# A nanobody against an AB hydrolase-1 protein from Mesotoga

The surface this nanobody covered was a helix with both greasy and charged side chains, together with neighbouring loops and strands. It belongs to an AB hydrolase-1 domain-containing protein from an unclassified Mesotoga, and the sequence used may be just one domain. All structures and binding outcomes here were predicted by computer, not measured.

Target: MKNSVLAVIALLSTSLFAQDVPELYSAPVKKVQVGEIEMAYKVFGKGSPLLMIAGYGSPLESWDPYVVSALSKEFTVIVFDNRGIGRSTTSNATPSIELFAKGAADLVRTIGFEKVSVMG

Starting nanobody: QVQLQESGGGLVQAGGSLRLSCAASGITGKVVGMAWYRQTPGKQRERIAIILSDGEISYVDSVKGRFTISRDDAKNTMYLQMNSLIPEDTAVYYCNLLLVAGNRPHGFWGRGTQVTVSS

The predicted pose of the binder on its target:
């Protein structure tokens, strides 16, 4: 930085960009085809993969952003909208715990993870 | 094994204060955060305050400015100072600890302590 005006602008830009938005909200939404549906998810953090499964009927934003932030320092966190929830689509299939579990497992494999730890 | 023991609950008049304590023992692994939850009958538990291992603190709006979370790392004890209590604060208050061990997250709960605020 060649002068004090440029230094101030750069510092302010960095501060505004980084500080007050939990990554759960700011991370980009990604979508992928999983069988007959399109699943929305977010992936962020560093470490071994951790799949976070929200309660029935709850979108990925229902997690506590401060808990997710803490875990993302220890894990690569995967949060997602299950079928028929939030930004994910649904199908004619009859809802069941087995169908939701298969969708979560298929999501993980499709986005390139072989084994994950699970939290729900 | 991890055990959490809450204390400090009880009956208090509106406008009064209480201090809750949560003593943690048997910790094996990396503590990433501790939190206070509360629950009224028929409702889901609500996380009202959290303190992360790096010292970051957050409150829900309904308690911000009235409640203060803190911890004493030497005693492995977390506190909740509850000021300006109102009848809507009546609930069972639970301590929660989140840690990482064996490359997995683990959550632990205390048994809860009743807080009753009378008008």
């Amino acid at each position: 930085m060649k002068n004090s005006v440029l230094a101030v602008i750069a510092l302010l830009s960095t501060s505004l960009f980084a500080q007050d938005v939990p990554e759960l909200y700011s991370a980009p939404v990604k979508k992928v085809q999983v069988g007959e549906i399109e699943m929305a998810y977010k992936v962020f953090g560093k470490g071994s993969p951790l799949l976070m499964i929200a309660g029935y009927g709850s979108p990925l934003e229902s997690w506590d952003p401060y808990v997710v932030s803490a875990l993302s320092k220890e894990f690569t966190v995967i949060v997602f909208d299950n079928r028929g929830i939030g930004r994910s689509t649904t199908s004619n299939a009859t809802p069941s715990i087995e169908l939701f579990a298969k969708g979560a497992a298929d999501l993980v494999r499709t986005i390139g993870f072989e084994k994950v730890s699970v939290m729900g | 094994q991890v055990q959490l023991q809450e204390s400090g609950g009880g009956l208090v008049q509106a406008g009064g204060s209480l201090r809750l304590s949560c003593a943690a023992s048997g910790i094996t692994g990396k503590v990433v955060g501790m939190a206070w939850y509360r629950q009224t009958p028929g409702k889901q538990r609500e996380r009202i305050a959290i303190i992360l291992s790096d010292g970051e603190i957050s409150y829900v709006d309904s308690v911000k400015g009235r409640f203060t979370i803190s911890r004493d790392d030497a005693k492995n004890t977390m506190y909740l100072q509850m000021n300006s209590l109102i009848p809507e604060d009546t609930a069972v208050y639970y301590c929660n600890l989140l840690l990482v061990a064996g490359n997995r997250p683990h959550g632990f709960w205390g048994r809860g302590t009743q807080v009753t605020v009378s008008s």

Numbering runs sequentially along each chain and follows no antibody scheme. Each design was built on, and compared with, the best so far, called the incumbent.

## The helix face

The first design made L98V in CDR3, where the binder's Leu98 lay against target Leu71. The prediction was that the target would find this a tighter partner, so it became the incumbent. Val98 met target Val67 instead. Binder Leu52 and Ser58 gained contacts with target Tyr66, while some packing against target Ala70 and Glu74 was lost. The shorter side chain may have let the binder settle toward Tyr66.

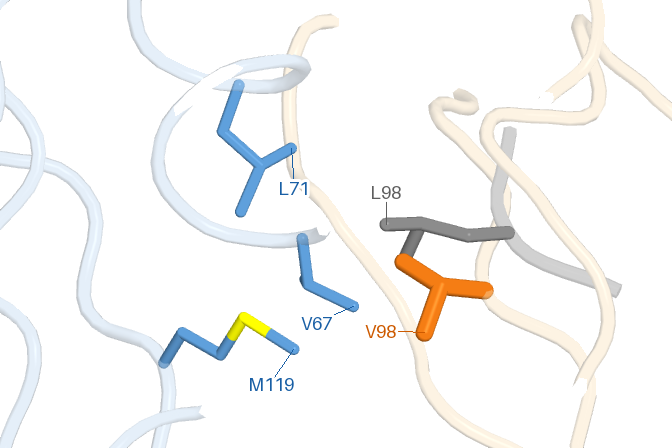
L98V beside target Val67, Leu71 and Met119, with the old side chain gray, the new one orange and target residues blue, as in all the close-ups. Only one of the repeated predictions is pictured each time, with dashes for its possible hydrogen bonds; the text follows the consensus of the predictions, so the two can differ.

Next came G33L in CDR1, at a glycine with no steady target contact. The computed verdict was stabilizing for binding, and the change was kept. Leu33 reached target Val67 and Ala70, probably covering nonpolar surface that glycine had left bare. Binder Lys30, Val32 and Val100 gained packing against target Glu74, while the new Tyr66 contacts and the Val98 contact with Val67 faded.

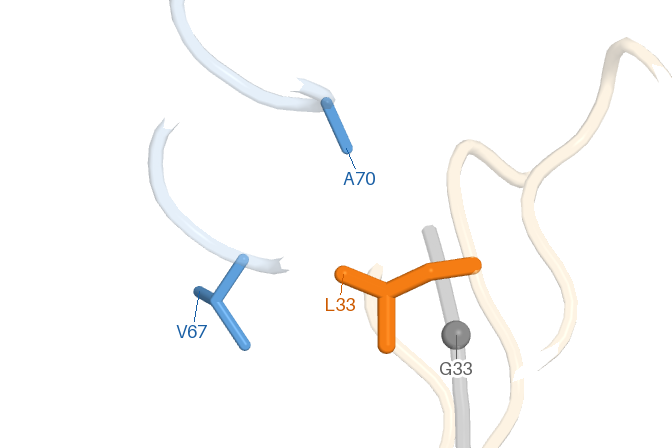
G33L with target Val67 and Ala70.

V98R replaced a binder valine that by now only grazed target Leu71. This form was predicted to grip the target far less tightly and was dropped. It could not be placed reliably on the target, but a long, charged side chain would plausibly be costly to bury among the helix's hydrocarbon groups.

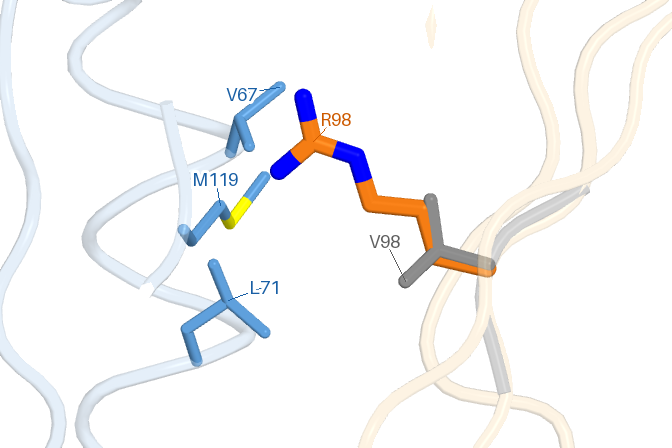
V98R laid onto the earlier design's pose, with target Val67, Leu71 and Met119.

## From the strands across to Tyr66

R104Y changed a CDR3 arginine that brushed target Phe75 and Ser117. It seemed inconsequential for predicted binding, and the incumbent stayed. Tyr104 rested against target Ser117 and Val118 and hydrogen-bonded to the Val118 backbone, while binder Pro105 regained target Leu71. The contacts do not explain why this brought no benefit.

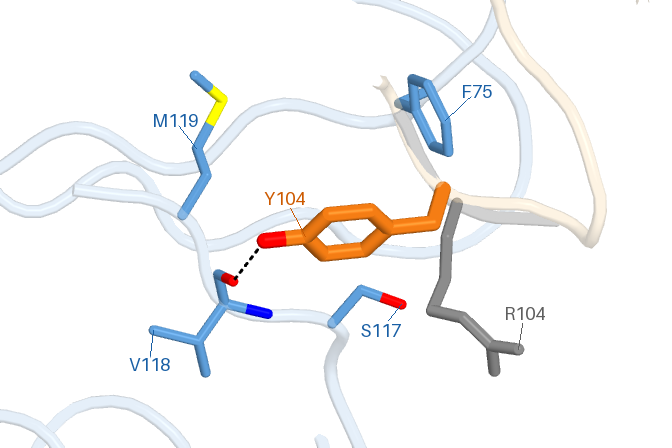
R104Y with target Phe75, Ser117, Val118 and Met119.

In CDR2, I50V shortened the binder isoleucine that leaned on target Tyr66. The variant was expected to be far less able to bind and was discarded. Val50 still touched Tyr66, so the contacts alone do not account for the drop. Possibly isoleucine's extra carbon was needed for a close fit against the ring.

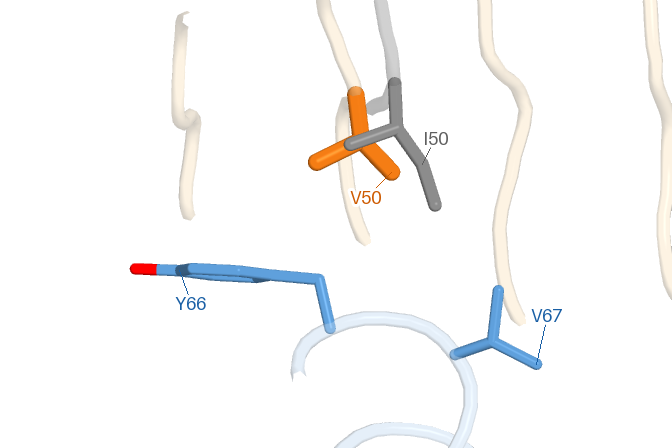
I50V with target Tyr66 and Val67.

K30Y+L33M altered two CDR1 residues: Lys30, which lay along target Glu74 and formed a salt bridge with it, and Leu33, which covered target Val67 and Ala70. With both changes, the modelled binder was a much looser partner, and neither was kept. No dependable binding arrangement emerged. Losing the charge pair or swapping in a more flexible methionine could each have hurt, and their effects cannot be separated.

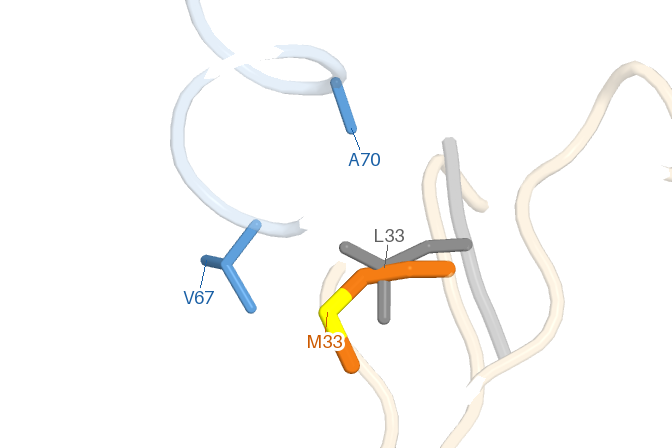
The L33M change of the pair, with target Val67 and Ala70.

## CDR3 beside Phe75

P105Y replaced the binder proline nestled among target Leu50, Phe75 and Met119. The predicted verdict was strongly destabilizing for binding, so proline stayed. The complex could not be modelled with confidence. Proline both supplies a compact nonpolar ring and restrains the backbone, and tyrosine may have disturbed either role.

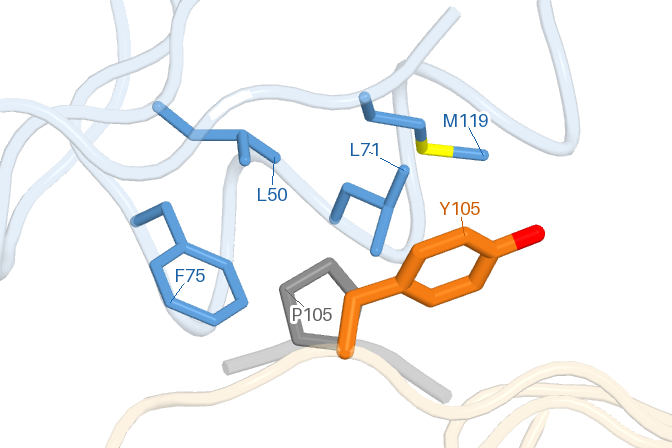
P105Y laid onto the earlier design's pose, with target Leu50, Leu71, Phe75 and Met119.

R104K returned to the binder arginine at the fringe of target Phe75 and Ser117. The lysine form was computed to grip about as tightly and was not adopted. It skimmed the same residues and kept the positive charge, consistent with a position that contributed little.

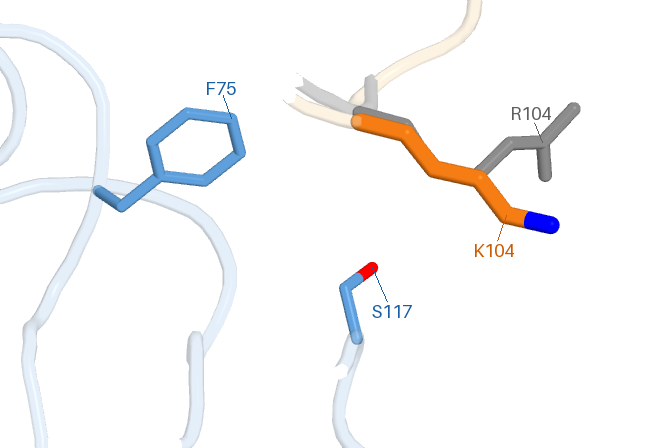
R104K with target Phe75 and Ser117.

P105M put methionine in place of the binder proline contacting target Leu50, Phe75 and Met119. It appeared highly unfavorable to predicted binding and was set aside. Its placement on the target was uncertain. Since methionine is nonpolar too, greasiness alone was apparently not enough here.

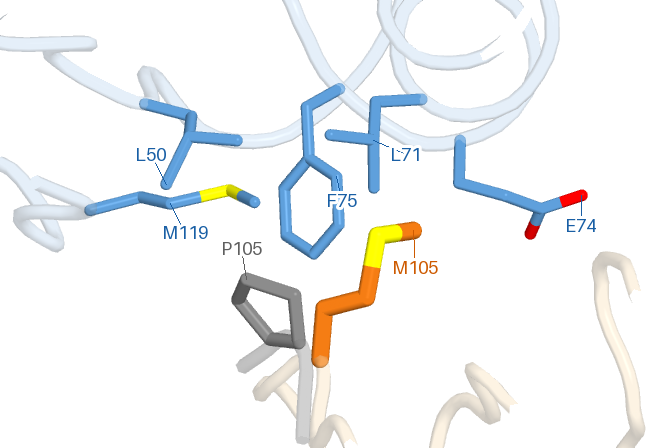
P105M laid onto the earlier design's pose, with target Leu50, Leu71, Glu74, Phe75 and Met119.

## The helix and CDR2

V32L+V98L enlarged two binder valines, Val32 against target Glu74 and Val98 in glancing contact with target Leu71. The pair was predicted to leave the binder better able to bind, and this became the incumbent. Leu32 spanned target Ala70, Leu71 and Glu74, and Leu98 sat against Leu71, while binder Leu52 eased off Ala70. Together the leucines probably covered the helix more fully, though neither can take the credit alone. This also undid the first change, suggesting that the preferred size at 98 depended on its neighbours.

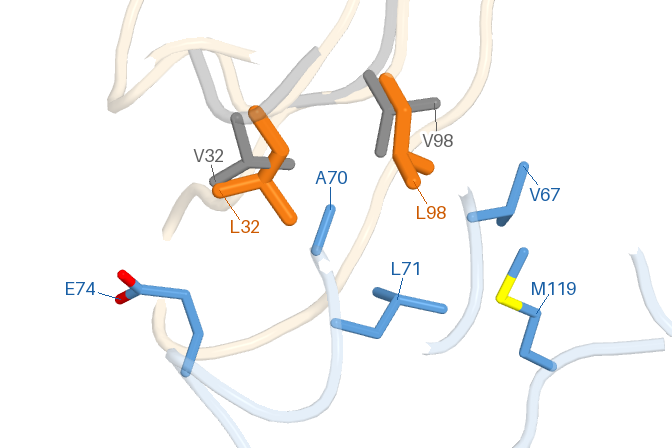
V32L+V98L with target Val67, Ala70, Leu71, Glu74 and Met119.

S58N changed a binder serine that both touched and hydrogen-bonded to target Tyr66. In the prediction, the target found it an essentially unchanged partner, and serine stayed. Asn58 kept both interactions, so either small polar side chain seemed able to do the job.

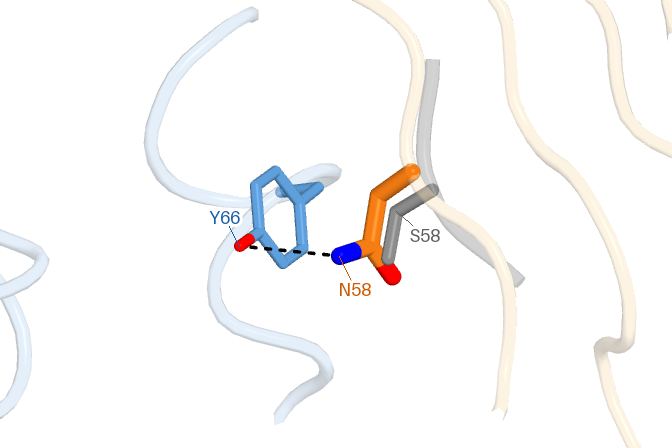
S58N with target Tyr66.

I50T put threonine in place of the binder isoleucine against target Tyr66. The computed effect on binding was strongly destabilizing, and the incumbent stood. Thr50 held no lasting contact with the target. Like valine, threonine is branched but shorter than isoleucine, and it adds a polar hydroxyl. Both results suggested a need for isoleucine's full nonpolar reach.

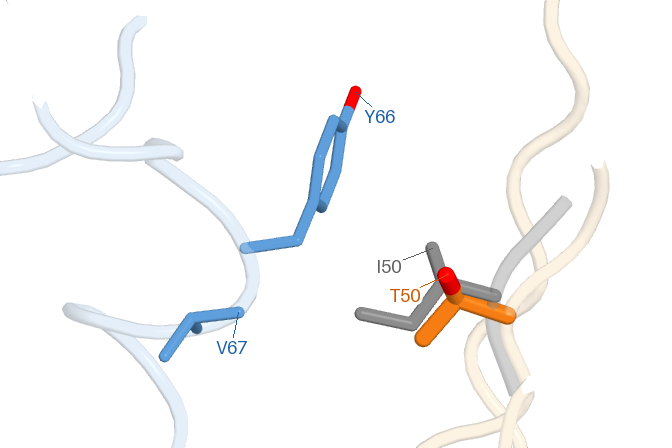
I50T with target Tyr66 and Val67.

E56V swapped out a binder glutamate that also lay against target Tyr66. This form was modelled as gripping about as tightly and was not carried forward. Val56 kept the Tyr66 contact, and binder Leu52 regained target Ala70. The glutamate's charge was probably not what mattered there.

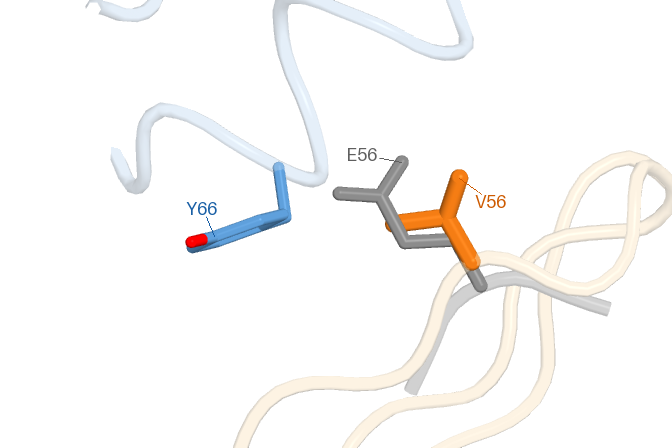
E56V with target Tyr66.

## CDR3 and the margins of the site

P105F placed phenylalanine where the binder's proline met target Leu50, Phe75 and Met119. It seemed very unfavorable to predicted binding and was dropped. No trustworthy complex was obtained. Phenylalanine lacks tyrosine's hydroxyl, so that group alone was unlikely to explain the earlier P105Y result.

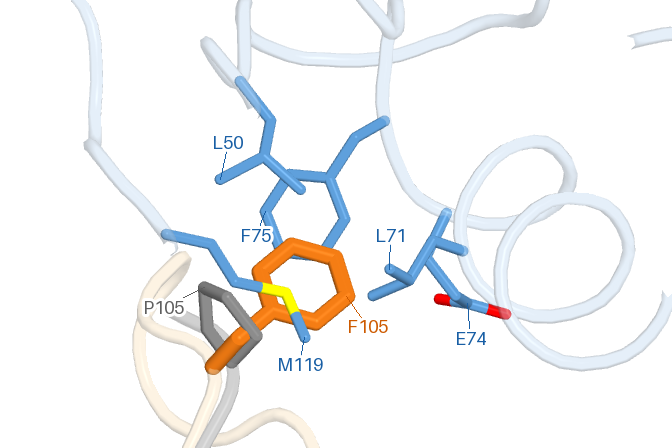
P105F laid onto the earlier design's pose, with target Leu50, Leu71, Glu74, Phe75 and Met119.

L52Y+L98V combined changes at binder Leu52, which lightly touched target Tyr66 and Ala70, and Leu98, which rested on target Leu71. The variant was expected to be much less able to bind, so both leucines stayed. It had no reliable bound position. Tyrosine may have crowded the helix, or Val98 may have fitted poorly alongside Leu32, but neither change was tried alone on this incumbent.

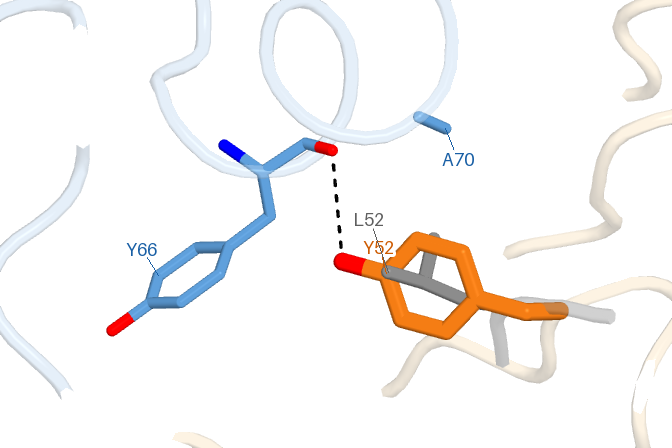
The L52Y change of the pair, with target Tyr66 and Ala70.

N103T changed the binder asparagine that hydrogen-bonded to target Ser48. The target was predicted to find it much the same partner, and the incumbent remained. Thr103 made a backbone hydrogen bond with target Ser117 instead, perhaps an even trade.

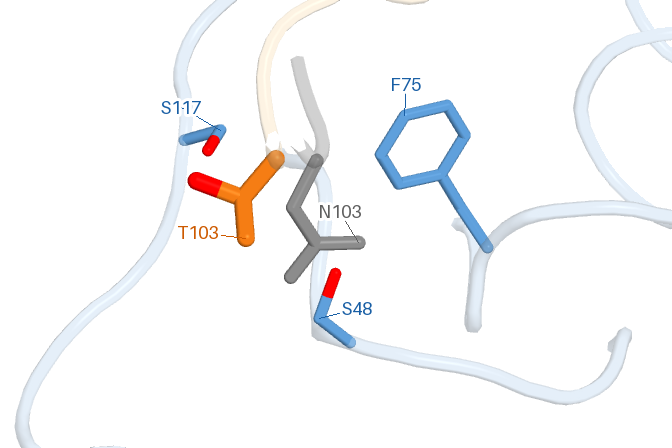
N103T with target Ser48, Phe75 and Ser117.

P105T tried a small, branched residue at the binder proline facing target Leu50, Phe75 and Met119. The modelled verdict was sharply destabilizing for binding, and proline was retained. The binder again could not be positioned with certainty. Since threonine is compact, excess bulk could not explain every result here, which pointed to proline's ring shape or its hold on the loop.

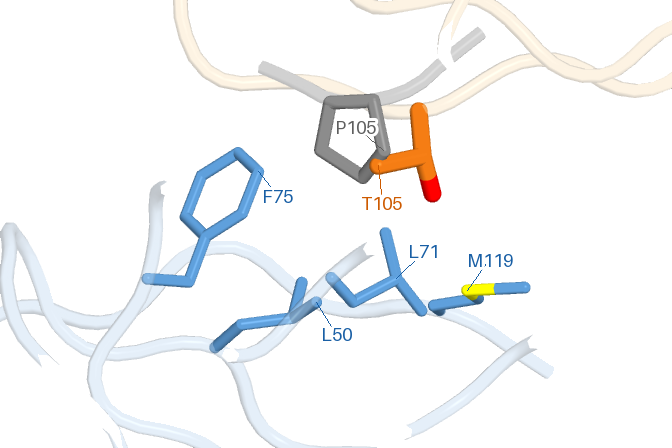
P105T with target Leu50, Leu71, Phe75 and Met119.

N103R put arginine in place of the binder asparagine bonded to target Ser48. This form was predicted to grip about as tightly and was not adopted. Arg103 only brushed target Phe75 and Ser117, suggesting that the Ser48 hydrogen bond was dispensable.

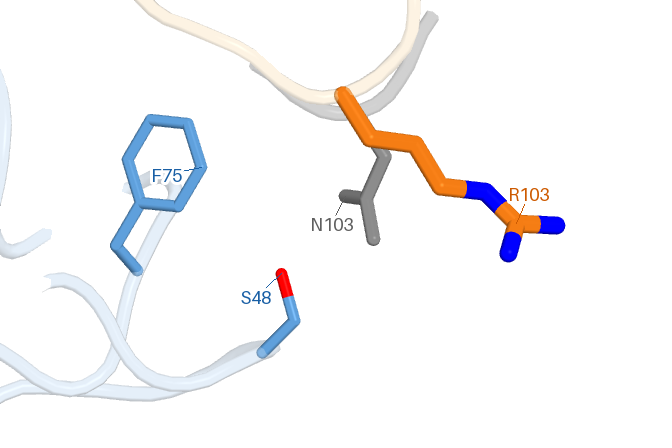
N103R with target Ser48 and Phe75.

## What this target wants

The best design overall came from the V32L+V98L step. It differed from the start only by V32L+G33L, yet its predicted binding was far better, with a confidently modelled interface.

Final nanobody: QVQLQESGGGLVQAGGSLRLSCAASGITGKVLLMAWYRQTPGKQRERIAIILSDGEISYVDSVKGRFTISRDDAKNTMYLQMNSLIPEDTAVYYCNLLLVAGNRPHGFWGRGTQVTVSS

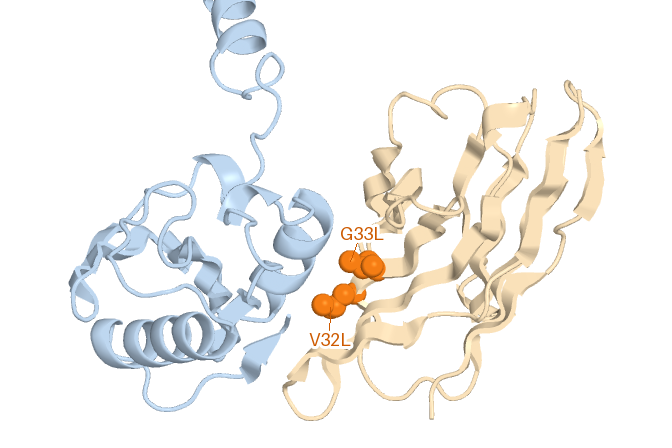
The whole final complex, with the target pale blue, the binder pale orange and the side chains that differ from the start as orange spheres.

The predictions favored aliphatic coverage of the target's helix at Val67, Ala70 and Leu71, supplied by binder leucines at 32, 33 and 98. Valine at 98 helped in the starting context, so these positions are best judged together. On either side, the predictions favored binder Ile50 against target Tyr66 and binder Pro105 against target Leu50, Phe75 and Met119.

Salt bridges joined binder Lys30, Arg47 and Asp54 to target Glu74, Asp64 and Lys73 respectively, and binder Val100 lay against target Glu74 and Phe75, but none of these was tested in isolation. Binder positions 56, 58, 103 and 104 tolerated the substitutions tried, without predicted gain.

The predictions argued against arginine at 98, a shorter side chain at 50 and every tested replacement for proline at 105. They also disfavored K30Y+L33M and L52Y+L98V, though only as pairs.